Design review of a minibinder against the flagellar secretion chaperone FliS

The target is the flagellar secretion chaperone FliS from Gammaproteobacteria.

Target sequence: MSMAFSRAASAYADIGRHSGVEAASPHRLIEMLYEGALDRIARARGKLMRADVSGMGQDITRALRIVEGLRMSLDRSSTSELAANLDDLYDYLTRRLLQASAGRDAGMLDECSGLLRTLSDAWSQIPMNLRHGAPAGATLAAVGA

Starting binder sequence: MSRLAGELLEAMMMAAVGASFEEVYERVRRRRPDADPEELRREIRRIMSSRRLRRFRRLFADDPELAELMRRVLR

Co-folded model of the target and the binder:
Amino acid sequence: MSMAFSRAASAYADIGRHSGVEAASPHRLIEMLYEGALDRIARARGKLMRADVSGMGQDITRALRIVEGLRMSLDRSSTSELAANLDDLYDYLTRRLLQASAGRDAGMLDECSGLLRTLSDAWSQIPMNLRHGAPAGATLAAVGA
Amino acid sequence: MSRLAGELLEAMMMAAVGASFEEVYERVRRRRPDADPEELRREIRRIMSSRRLRRFRRLFADDPELAELMRRVLR
């Protein structure tokens, strides 16, 4: 069980080492949250399979807090339909994770993992020039100079 | 996907994993060198006293491995 976590932790360390550019990237901060939530759900699923209900519950609680973090990271001043749709999806994930915990339901955990993996994959495909705020930052620098 | 307010998110995450007000201010100043310093300090003070920051701090306190990875990324 902890071997899956060890591999995930190594991937996070590699990402941080290889992606630690001087200009911090908001995109990378969100990637960390997606990966963290996925890791905690994977740990919970493994513990459910081993009948470690208490451990499962602890990992689901951690995943719930990370999903809440993703939700809190949304730009509240945005009128974007995308931001509203993401907020609704994170709300659904929260409810579904609670249901998975209460029902000890691996299928619901798999559903949550699938949704988060889809979001994480889409997030990772955003072009680099949009990730750093570079278009806005570069534009402001050019104008301001 | 949704575009998040990058400088404020970075500030929030830095503070959540233990950065001081001054460390956060210097990072955001670097991102926005043309911003009014007084307004910037006001925004950071708002972040530092926010309910969101308290919730992020709890998240990282309950998950030290994630906190350490976040600190490394924010380096």

All structures and binding effects described here are computed predictions, and none has been measured.

Round 1 makes two changes to the binder, Leu4Val and Ala16Leu. Leu4, in the opening loop, rests against the target's Ser73, while Ala16 in helix 1 has no lasting contact with the target. With this pair, the predicted affinity of the binder falls. The variant cannot be placed reliably on FliS, so its contacts are unknown. The shorter valine may fail to reach Ser73, or the larger leucine may crowd the binder's own fold. The starting design stays.

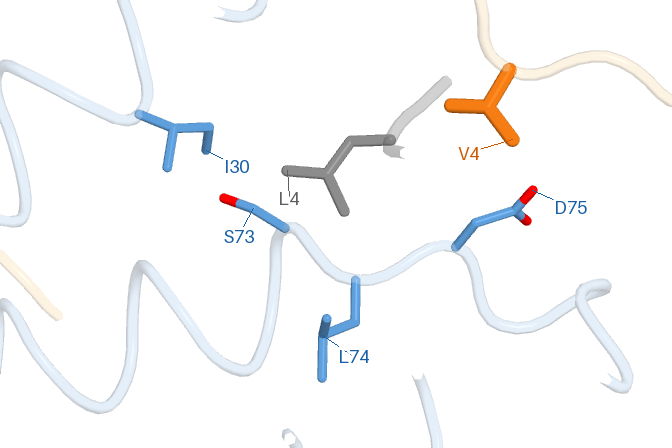
Leu4Val, with the variant laid onto the earlier pose near target Ile30, Ser73 and Asp75; the old side chain is gray, the new one orange and target residues blue. In every panel, a dashed line is a polar contact in that particular model; the text follows the consensus of the predictions, so the two can differ.

Round 2 combines Arg58Glu and Asp63Phe. Arg58 in helix 4 lies against the target's Arg65, and Asp63 in the following loop forms a salt bridge with the target's Arg40. The modelled interaction loses strength against the starting design, and no dependable pose emerges. Phenylalanine cannot keep the salt bridge, which is a plausible cause, although the glutamate may also contribute. Both changes are dropped.

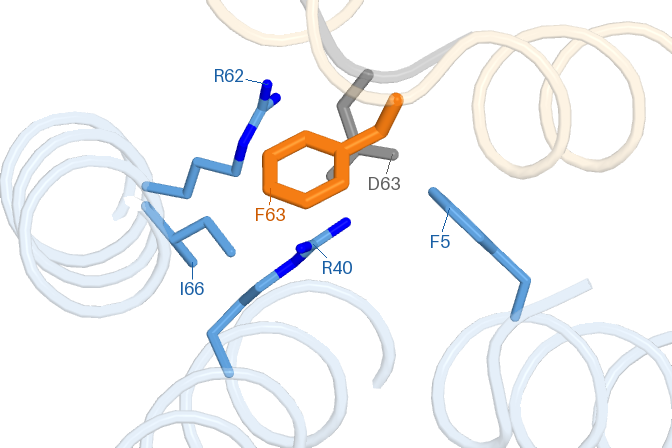
Asp63Phe, shown with target Arg40, Arg62 and Ile66.

Round 3 tries Glu10Leu and Phe56Leu. Glu10 in helix 1 only grazes the target's Ala24 and Leu29, while Phe56 in helix 4 covers the target's Gly69 and Met72. Scoring the pair suggests poorer binding, and neither is kept. The binding mode is uncertain. A glycine leaves a hollow on a helix surface that an aromatic ring may fill better than leucine, but that effect cannot be separated from the change at position 10.

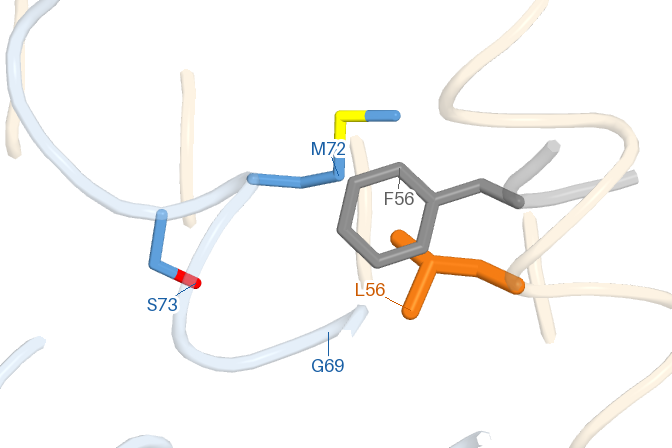
Phe56Leu, shown with target Gly69, Met72 and Ser73.

Round 4 introduces Leu9Tyr and Arg55Lys. Leu9 in helix 1 sits on a hydrophobic patch formed by the target's Pro26, Leu29 and Ile30. Arg55 in helix 4 lies against the target's Glu68 and Met72 and forms a salt bridge with the glutamate. With these changes, predicted affinity rises sharply, and the variant becomes the best design so far.

Tyr9 keeps the hydrophobic contacts and also reaches the target's Ser73, forming a hydrogen bond with it. Lys55 preserves the salt bridge and the contact with Met72. The binder shifts, and its Leu4 leaves Ser73. Tyrosine seems suited to a greasy patch with a polar rim, offering a ring to the one and a hydroxyl to the other, but this round alone cannot divide the credit between the two changes.

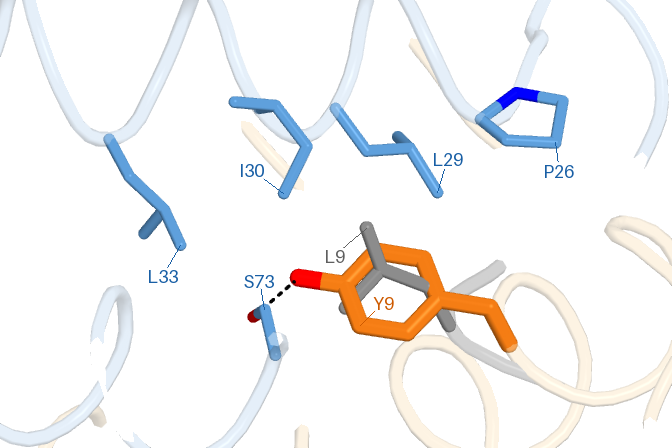
Leu9Tyr, shown with target Pro26, Leu29, Ile30 and Ser73.

Round 5 makes the single change Val73Leu in helix 5, where the valine touches the target's Met32. The modelled interaction keeps about the strength of the best design so far. Leu73 reaches the target's Leu29 as well as Met32, and as the pose adjusts, the binder's Leu66 also meets Met32. The added contacts bring no clear benefit, perhaps because accommodating the longer side chain offsets them. Val73 stays.

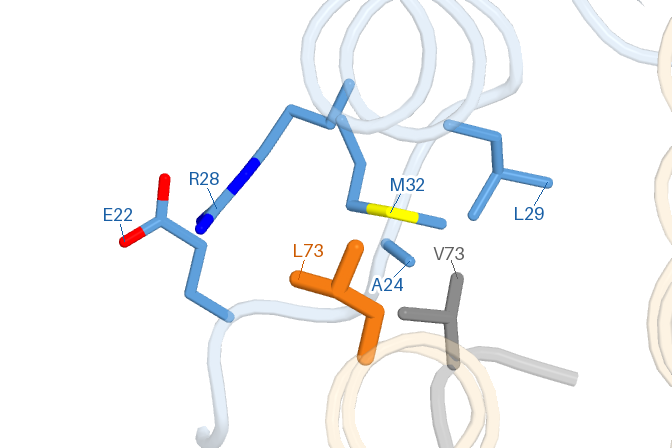
Val73Leu, shown with target Ala24, Leu29 and Met32.

Round 6 pairs Tyr9Leu with Val73Ala. Tyr9 spans the target's Pro26, Leu29, Ile30 and Ser73, and Val73 touches the target's Met32. Scoring this variant suggests poorer binding, so it is set aside. Leu9 holds the hydrophobic patch but loses Ser73 and the hydrogen bond. Ala73 still meets Met32, and the binder's Arg58 regains its contact with the target's Arg65. The result fits a useful role for the tyrosine, though the smaller alanine could account for some of the loss.

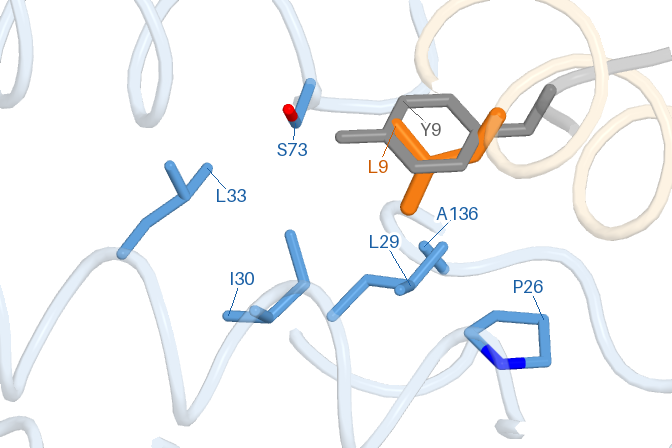
Tyr9Leu, shown with target Pro26, Leu29, Ile30 and Ser73.

Round 7 tests Met70Ile in helix 5. In the best design so far, Met70 leans on the target's Met32. With Met70Ile, predicted affinity rises, and the change is carried forward. The binder repositions, and Ile70 contacts both Leu29 and Met32 of the target. Isoleucine is branched and less flexible than methionine, so it may fit this nonpolar surface more snugly while giving up less freedom on binding.

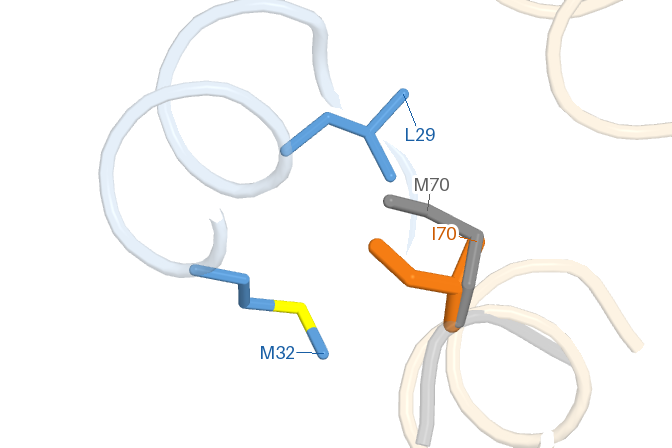
Met70Ile, shown with target Leu29 and Met32.

Round 8 changes the neighbouring residue with Leu69Trp. Leu69 in helix 5 makes only glancing contact with the target's Met32. The modelled interaction loses a great deal of strength against the best design so far. Trp69 does settle against Met32, but the binder's pose moves as well. The bulky ring probably gains that contact at the expense of the overall fit. Leu69 is retained.

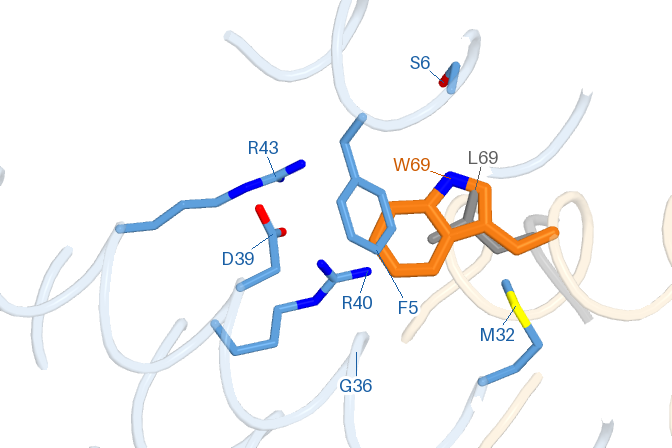
Leu69Trp, shown with target Met32, Gly36, Asp39, Arg40 and Arg43.

Round 9 tries Met1Leu at the binder's N-terminus, where the methionine has no persistent contact with FliS. Scoring Met1Leu suggests much poorer binding, and it is dropped. Leu1 has no regular partner on the target either. In the altered pose, the binder's Leu69 meets the target's Met32, and its Arg52 presses against the target's Arg76. Bringing those positive charges together could be costly, but the contacts do not explain how a change at position 1 has so large an effect.

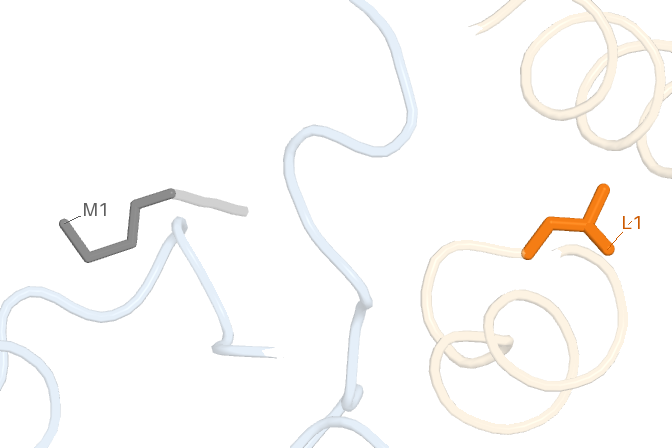
Met1Leu, with the old binder laid onto the new pose and no target residue near enough to draw.

Round 10 tests Tyr9His, replacing the ring that covers the target's Pro26, Leu29 and Ile30 and hydrogen-bonds to its Ser73. With Tyr9His, predicted affinity falls steeply, and the complex has no trustworthy arrangement. Histidine is shorter and more polar than tyrosine, so it may offer neither the hydrophobic cover that leucine and tyrosine share nor the reach to Ser73. An aromatic ring alone appears insufficient, and Tyr9 stays.

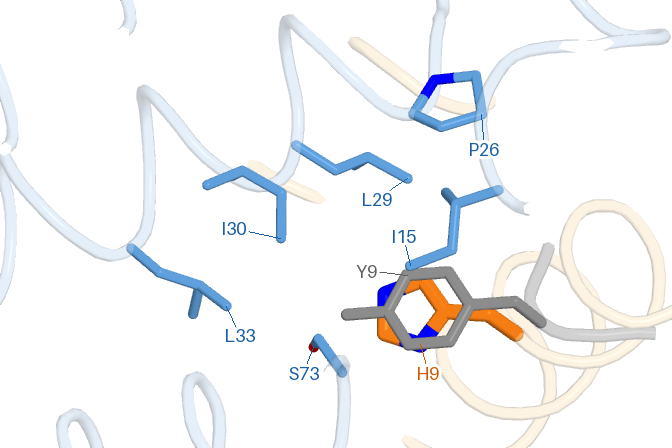
Tyr9His, shown with target Pro26, Leu29, Ile30 and Ser73.

Round 11 makes Gly6Tyr at the start of helix 1, where the glycine just brushes the target's Pro26. The modelled interaction is far weaker than that of the best design so far. No reliable contacts can be read from it. One likely reason is that the helix passes too close to Pro26 to leave room for a large ring. Gly6 is kept.

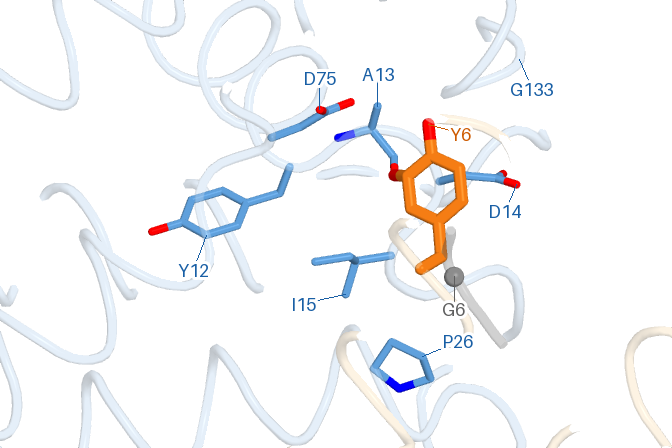
Gly6Tyr, shown with target Tyr12, Ile15, Pro26 and Asp75.

Round 12 tries Ala5Ser in the loop just before helix 1, where the alanine makes no sustained contact with the target. Scoring Ala5Ser suggests better binding, and this variant becomes the best design so far. Ser5 makes no sustained contact either, so the interface does not explain the gain. Serine often caps the start of a helix and might steady the one that carries Tyr9, but that is conjecture.

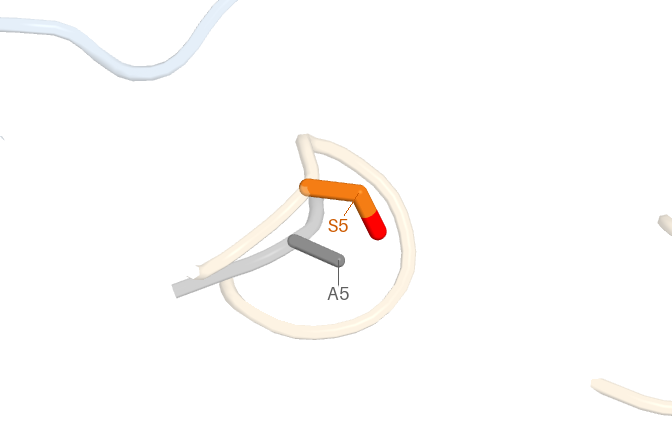
Ala5Ser, with no target residue near enough to draw.

Round 13 tests Ile70Lys in helix 5, where the isoleucine sits against the target's Leu29 and Met32. With Ile70Lys, predicted affinity drops sharply, and the binder finds no convincing placement. Methionine and isoleucine both give this patch a nonpolar partner, whereas lysine would probably have to bury a charge there or turn away from it. Ile70 stays.

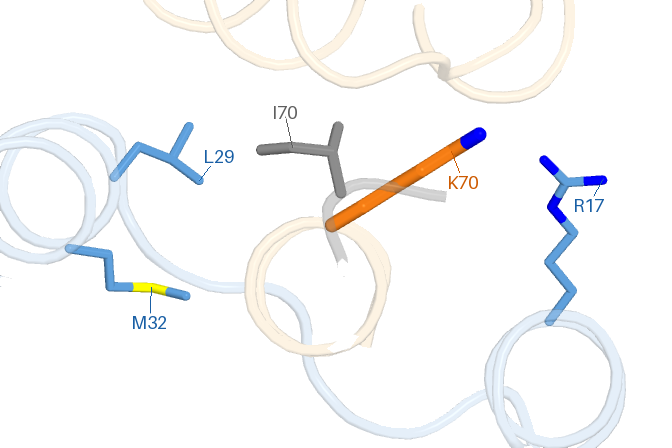
Ile70Lys, shown with target Arg17, Leu29 and Met32.

Round 14 combines Glu10Asp and Leu59Tyr. Glu10 in helix 1 lightly touches the target's Ala24 and Leu29, and Leu59 in helix 4 nestles against the target's Arg65 and Ile66. The modelled interaction loses much of its strength, and both changes are discarded. The pose is too uncertain to assign contacts. Tyrosine may be too large for the space Leu59 fills, and aspartate favors a helix less than glutamate does, so either could be responsible.

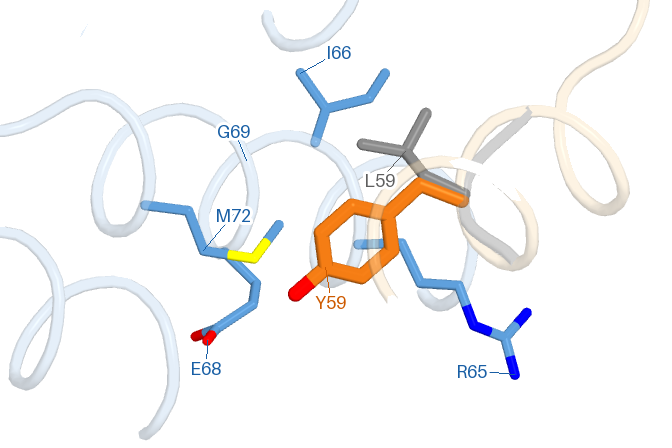
Leu59Tyr, with the variant laid onto the earlier pose near target Arg65, Ile66, Glu68 and Gly69.

Round 15 makes Leu74Ile near the end of helix 5, where the leucine contacts the target's Ala24 and Leu29. Scoring Leu74Ile suggests poorer binding. Ile74 keeps Leu29 but loses Ala24, and the binder's Ile70 also parts from Leu29. The two side chains are the same size, so shape is the likely cause: branching nearer the backbone seems to cover this part of the patch less well. Leu74 is retained.

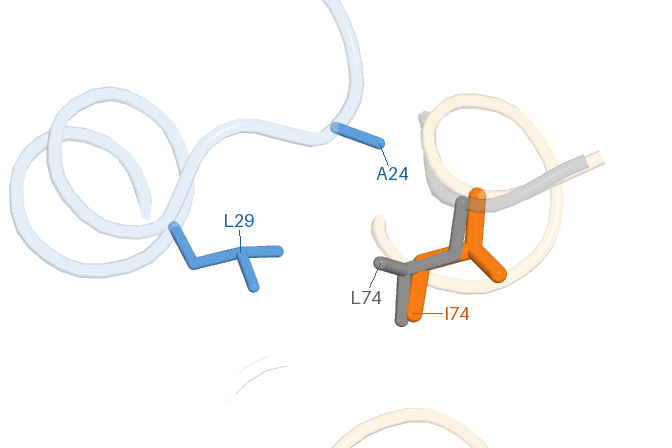
Leu74Ile, shown with target Ala24 and Leu29.

Round 16 tests Glu65Gln in helix 5, where the binder's glutamate forms a salt bridge with the target's Arg43. With Glu65Gln, predicted affinity falls a long way, and the change is not kept. The variant has no well-defined pose. Glutamine has nearly the shape of glutamate without its charge, which suggests that the attraction to Arg43 matters for holding the binder in place.

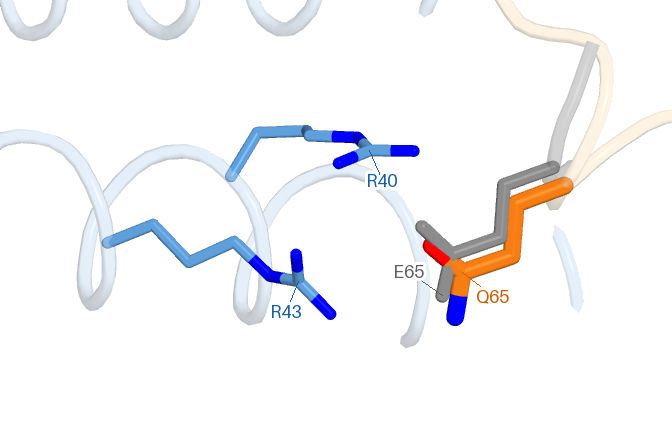
Glu65Gln, shown with target Arg40 and Arg43.

The best design overall is the one from round 12, carrying Ala5Ser, Leu9Tyr, Arg55Lys and Met70Ile. It is predicted to bind far better than the starting design, and its interface is modelled with confidence.

Final binder sequence: MSRLSGELYEAMMMAAVGASFEEVYERVRRRRPDADPEELRREIRRIMSSRRLRKFRRLFADDPELAELIRRVLR

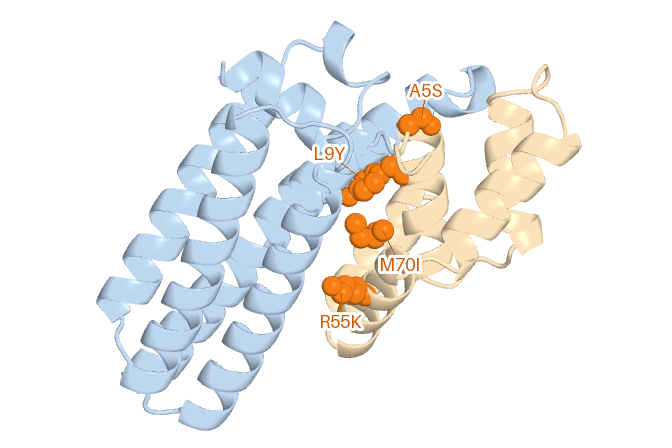
The whole final complex, with the target in pale blue, the binder in pale orange and the side chains that differ from the start as orange spheres.

The predictions favor a binder that covers the target's hydrophobic stretch from Ala24 to Met32 with closely fitting side chains. At binder position 9 they favor tyrosine, which lies across the target's Pro26, Leu29 and Ile30 and hydrogen-bonds to its Ser73. The binder's Met13, Ile70, Val73 and Leu74 complete that cover. Isoleucine is preferred to methionine at 70 and leucine to isoleucine at 74, while valine and leucine do about equally well at 73. Along the target helix running from Arg62 to Ser73, the binder's Phe56, Leu59 and Leu66 supply nonpolar packing, though none of them is tested alone.

Around this core, the predictions favor complementary charges. The binder's acidic Asp62, Asp63 and Glu65 pair with the target's Arg65, Arg40 and Arg43 respectively, with the clearest evidence for Glu65. The binder's basic Lys55 and Arg31 pair with the target's Glu68 and Glu22. The changes to avoid are removing the charge at binder position 65, putting lysine at 70 or histidine at 9, and adding large rings at 6 or 69. The predictions also favor keeping Met1 and Ser5, although neither has a steady contact with FliS to account for it.